# Antibody Fv design against a putative pterin-4-alpha-carbinolamine dehydratase

The target is a putative pterin-4-alpha-carbinolamine dehydratase from Nocardioidaceae, or possibly one domain of it. The site is a mostly helical surface with adjoining loops.

Target sequence: MGETLSDQQVHDAGLSGWALRDDALHLHCATGDFATGLALVNEVGAAAEDANHHPDIDLRYGEVTIRLSSHDVGGVSERDVALARRISELAAGAGVKTTAG

Starting Fv: VH: QVQLPESGPRLVKPSETLSLTCSVSGESISIDLARWTWIRQHPGKGLEWIGNIFFDGDTNYSPSLKTRLTISIDTSKNQFYLRLNSATAADTAVYYCARRRWTYDEESEFWKLSAVWGQGTTVTVSS VL: DIVMTQSPLSLPVTPGEPASISCRSSQSLVTPLGIKRIDWYLQKPGQSPQLLIYLASNRASGVPDRFSGSGSGTYFTLKISRVEAEDVGVYYCMQSSPTLYTFGQGTKVEIK

Numbering is sequential along each chain. Antibody residues are marked heavy or light, and unmarked residues belong to the target. All structures and outcomes here are computed, with nothing measured.

At the start, heavy CDR-H1 and CDR-H2 meet A13, S16, R85, S88 and E89, while CDR-H3 covers the stretch from A92 to K97. Light CDR-L1 lies against the helix carrying E43 and reaches G93 and A94. This design is the first lead.

1. Heavy L to A at position 33 and light L to Q at position 33 together score far below the starting design. The heavy leucine rests on S88 and E89, and the light one nestles among T36, A39, L40, E43 and A94. The candidate cannot be placed reliably, so lost hydrophobic packing is only a likely cause.

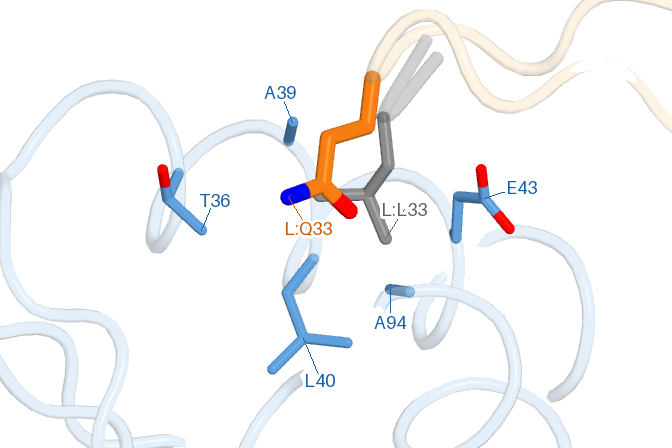
Light L to Q at position 33, overlaid on the earlier pose, with the old side chain gray, the new one orange and target T36, A39, L40, E43 and A94 blue. In every panel, a dashed line is a polar contact in that particular model; the description keeps to bonds found in a majority of the models.

2. With heavy D to E at position 58 and light I to T at position 35, the candidate scores above the starting design and becomes the current lead. In CDR-H2, the aspartate pairs with R85, whereas the longer glutamate forms salt bridges with both R85 and R86. Heavy D56 also gains contact with A82. The threonine gives up most of the packing on G93 and A94, which suggests, without isolating it, that the heavy mutation supplies the gain.

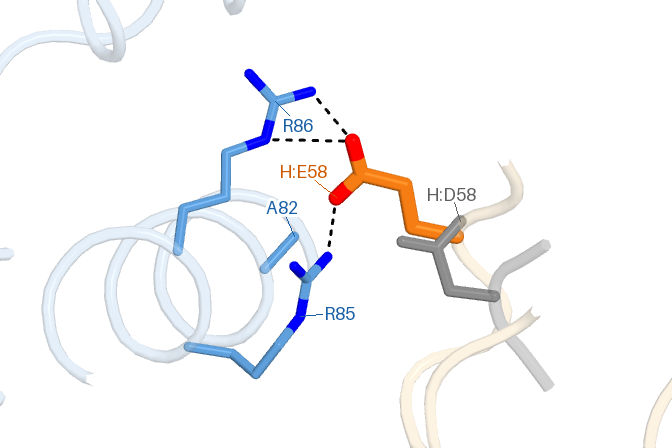
Heavy D to E at position 58, with A82, R85 and R86.

3. Light T to V at position 35 and light R to Y at position 37 score above the current lead, and both carry forward. Valine restores packing on G93 and A94, a small-residue patch suited to a compact nonpolar group. Tyrosine loses the arginine's salt bridge to E43 and only grazes L90, while light P32 eases away from E43. That salt bridge appears dispensable here.

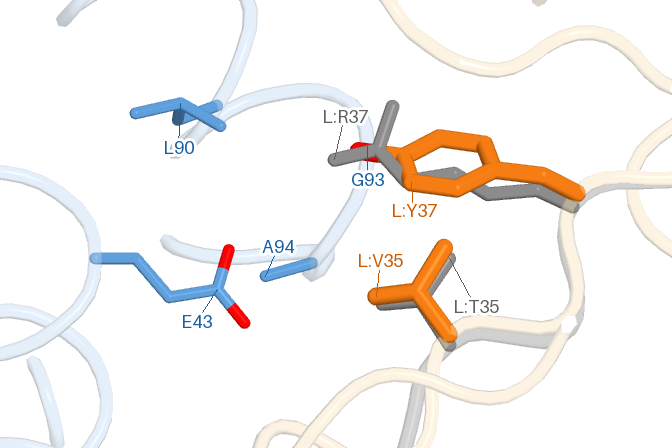
Light T to V at position 35 and R to Y at position 37, with E43, L90, G93 and A94.

4. Combining heavy D to S at position 32, heavy Y to N at position 104 and light V to L at position 35 gives a candidate that scores far below the current lead. In the lead, heavy D32 hydrogen-bonds to the S16 backbone, heavy Y104 lies against K97, and light V35 covers G93 and A94. No dependable model of the new complex shows which disturbance matters.

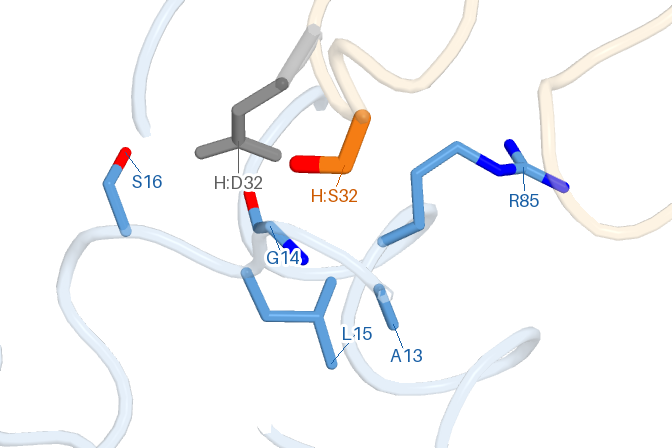
Heavy D to S at position 32, overlaid on the earlier pose near G14, L15 and S16.

5. Heavy R to K at position 35 with light P to L at position 32 scores below the current lead. Lysine keeps the salt bridge to E89. Leucine, replacing a loosely placed proline, contacts N42 and E43 and hydrogen-bonds to E43 through its backbone. Although heavy F55 gains D12, the heavy loops lose packing at L15, V81 and E89, which may outweigh the additions.

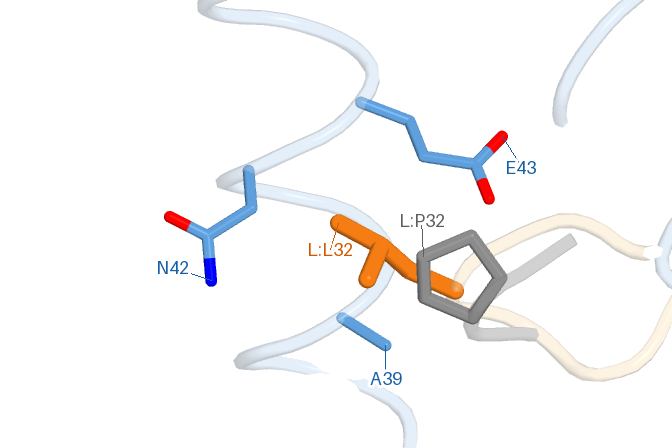
Light P to L at position 32, with A39, N42 and E43.

6. The candidate with heavy E to N at position 58, heavy Y to L at position 104 and light V to R at position 35 scores far below the current lead. It removes the charge paired with R85 and R86, takes the aromatic ring from K97, and puts a long cation where valine meets G93 and A94. Any of these could hurt, and its binding geometry is too uncertain to separate them.

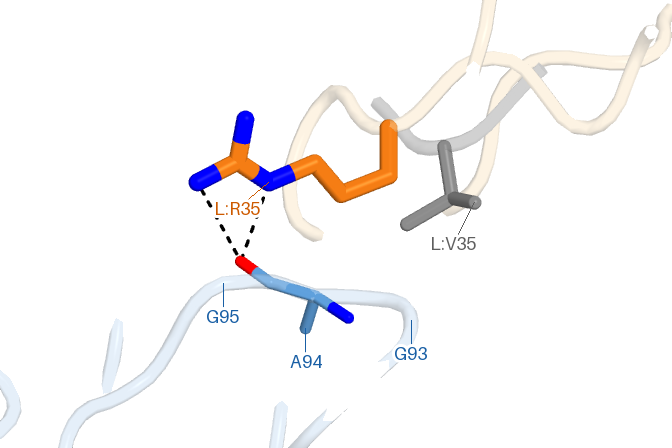
Light V to R at position 35, with G93, A94 and G95.

7. Heavy F to I at position 54 and light L to K at position 55 score far below the current lead. The phenylalanine spans R85 and E89, but isoleucine hardly reaches R85. In CDR-L2, lysine trades packing on G93 for a hydrogen bond to its backbone. Packing at L15, S16 and V81 also disappears, so the ring may help seat the heavy loops.

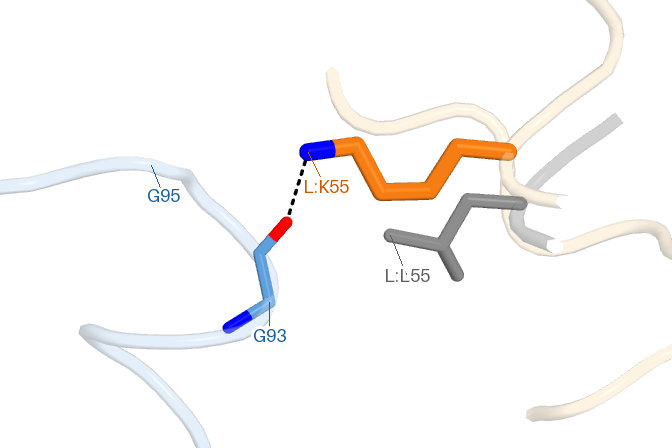
Light L to K at position 55, with G93 and G95.

8. With heavy S to T at position 30, F to S at position 55 and E to D at position 109, the candidate scores above the current lead and replaces it. Heavy T30 settles against D12, where serine only skimmed A13. Heavy S55 exchanges the ring's broad packing for hydrogen bonds to the D12 and A13 backbone, still touching A13. Heavy D56 now meets A13 and V81, perhaps using the freed space. Heavy D109 brushes K97, where the glutamate had no lasting contact, and heavy E106 gains a salt bridge to K97. Some packing at G14, L15 and E89 is lost, and no single mutation can be credited.

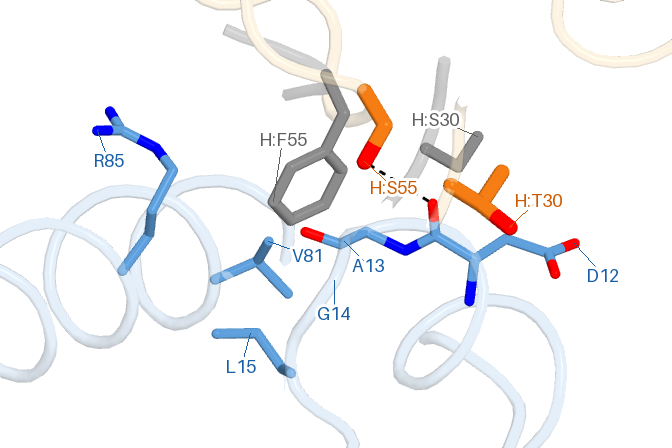
Heavy F to S at position 55 and S to T at position 30, with D12, A13, V81 and R85.

9. Heavy I to V at position 31 with light V to T at position 35 scores about level with the current lead, which stays. Either heavy residue only grazes G14. Threonine drops A94 but keeps G93 and hydrogen-bonds to its backbone, plausibly an even trade.

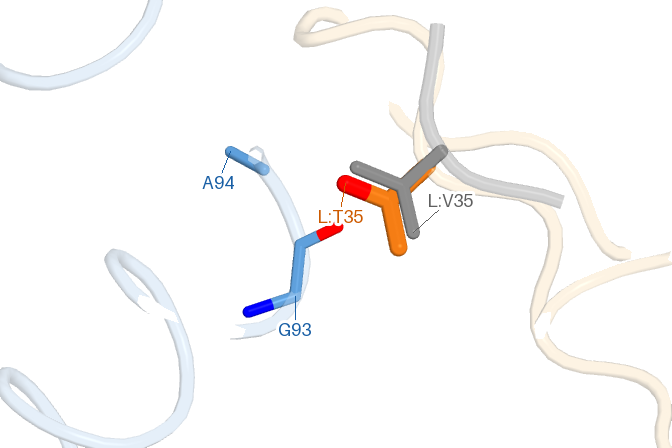
Light V to T at position 35, with G93 and A94.

10. After heavy D to E at position 56 and light T to V at position 99, the candidate scores about the same as the current lead and is not kept. Glutamate preserves the R85 salt bridge and the V81 contact, shifting its other packing from A13 to A82 and R85. In CDR-L3, valine loses a marginal contact with R86. Either acid seems to serve beside R85.

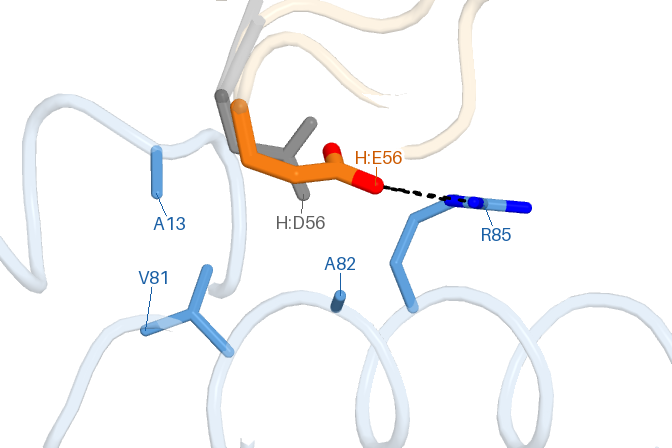
Heavy D to E at position 56, with A13, V81, A82 and R85.

11. Heavy I to V at position 31, light V to T at position 35 and light K to L at position 36 score roughly on a par with the current lead, leaving it in place. Heavy V31 again just skims G14, and light T35 retains G93 without A94. Neither residue at light position 36 engages the target steadily, which may explain the tolerance.

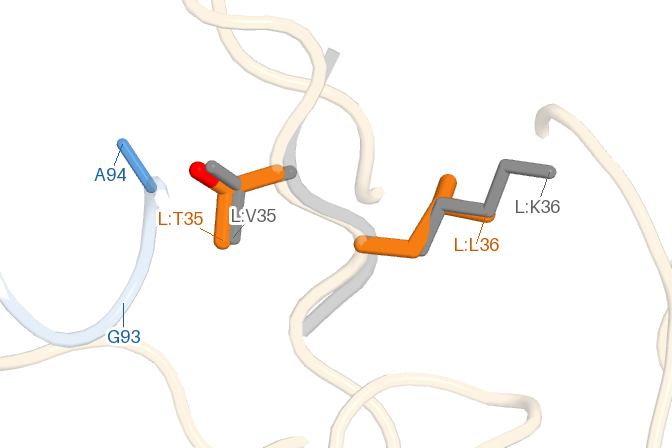
Light V to T at position 35 and K to L at position 36, with G93 and A94.

12. Pairing heavy F to V at position 54 with heavy S to D at position 55 scores far below the current lead. Valine keeps R85 but loses E89. Aspartate forms a salt bridge to R85 in place of the hydrogen bonds to D12 and A13, and neighbouring packing on D12, A13 and V81 goes too. Another charge pair apparently cannot make up for these losses.

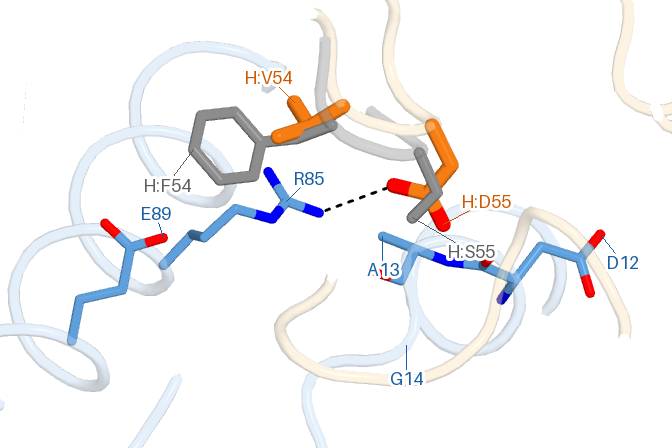
Heavy S to D at position 55 and F to V at position 54, with D12, A13, R85 and E89.

13. Heavy L to N at position 33 and light Y to T at position 37 score far below the current lead. The asparagine leaves S88 and makes a backbone-to-backbone hydrogen bond with G14, while heavy D32 loses its hydrogen bonds to S16. The light mutation removes only a faint touch on L90, so a shifted CDR-H1 is the likelier cause.

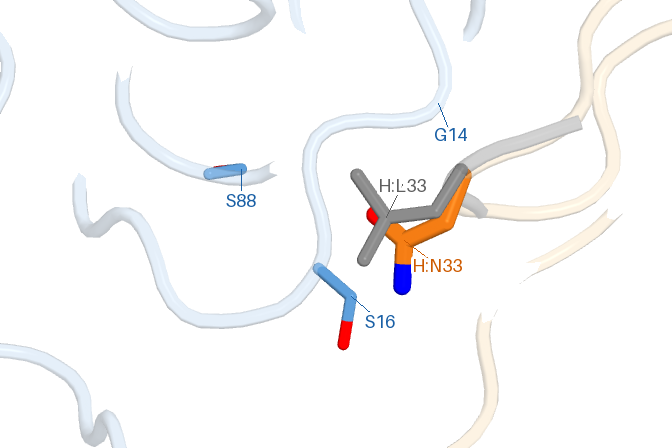
Heavy L to N at position 33, with G14, S16 and S88.

14. A candidate carrying heavy T to V at position 30, Y to T at position 104 and E to G at position 106 scores below the current lead. Valine still rests on D12, but K97 loses both the tyrosine packing and the glutamate salt bridge. Heavy D109 moves in to pair with K97, possibly softening the loss.

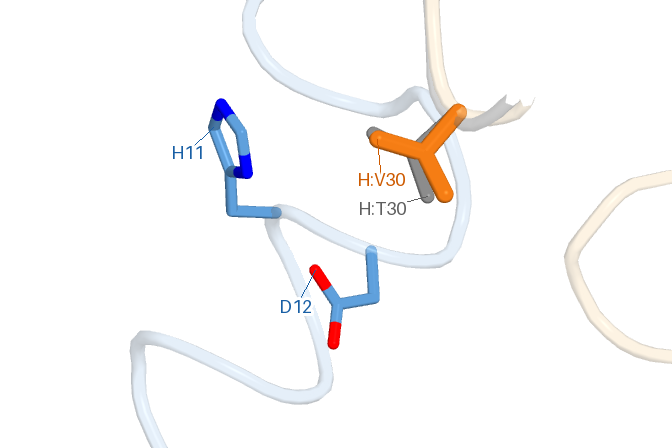
Heavy T to V at position 30, with H11 and D12.

15. Heavy S to F at position 55 with light L to W at position 33 scores far below the current lead. Phenylalanine regains its earlier packing at the expense of the hydrogen bonds to D12 and A13. Tryptophan touches A39 and E43 but loses L40, A94 and the backbone hydrogen bond to E43. Since earlier leads tolerate heavy F55, the bulky tryptophan is the stronger suspect.

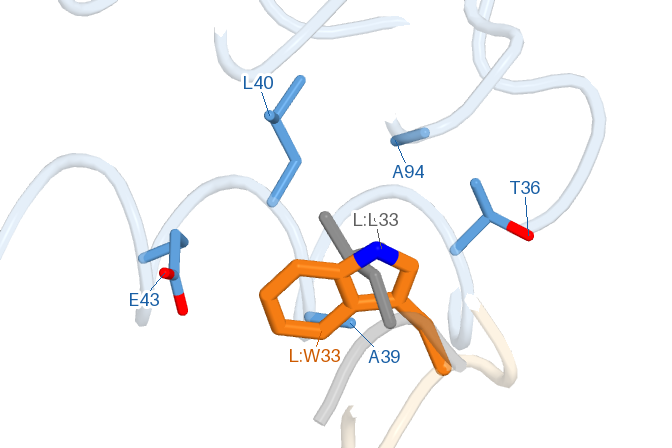
Light L to W at position 33, with T36, A39, L40, E43 and A94.

## Final design

Candidate 8 is the best overall, scoring far above the start with a confidently predicted interface. It differs from the start by heavy T30, S55, E58 and D109 and light V35 and Y37.

Final Fv: VH: QVQLPESGPRLVKPSETLSLTCSVSGESITIDLARWTWIRQHPGKGLEWIGNIFSDGETNYSPSLKTRLTISIDTSKNQFYLRLNSATAADTAVYYCARRRWTYDEESDFWKLSAVWGQGTTVTVSS VL: DIVMTQSPLSLPVTPGEPASISCRSSQSLVTPLGVKYIDWYLQKPGQSPQLLIYLASNRASGVPDRFSGSGSGTYFTLKISRVEAEDVGVYYCMQSSPTLYTFGQGTKVEIK

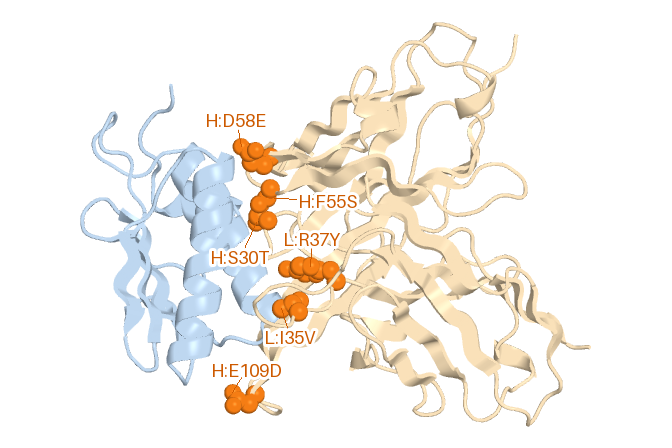
The final complex, with the target pale blue, the binder pale orange and side chains that differ from the start as orange spheres.

## What the predictions favor

Every candidate combines mutations, so preferences at single positions are inferences. Around R85 and E89, the predictions favor an aromatic ring at heavy 54, either acid at heavy 56 and arginine at heavy 35. Glutamate at heavy 58 accompanies a gain, although in the final model it rests on A82 without its earlier salt bridges.

From D12 to S16, they favor hydrogen bonding by a small polar residue at heavy 55 and aspartate at heavy 32, with heavy L33 alongside on S88. Heavy W102 and W111, never varied, cover the region from A92 to V96, and K97 is best served by heavy Y104 plus a nearby acid.

On the light chain, the models prefer leucine at 33 among A39, L40, E43 and A94, with light T31 hydrogen-bonding to E43. A compact valine or threonine suits light 35 beside G93.

The predictions argue against shrinking heavy F54, replacing either chain's L33, placing leucine or arginine at light 35, or stripping K97 of its partners. New contacts are not expected to strengthen binding when they displace these anchors.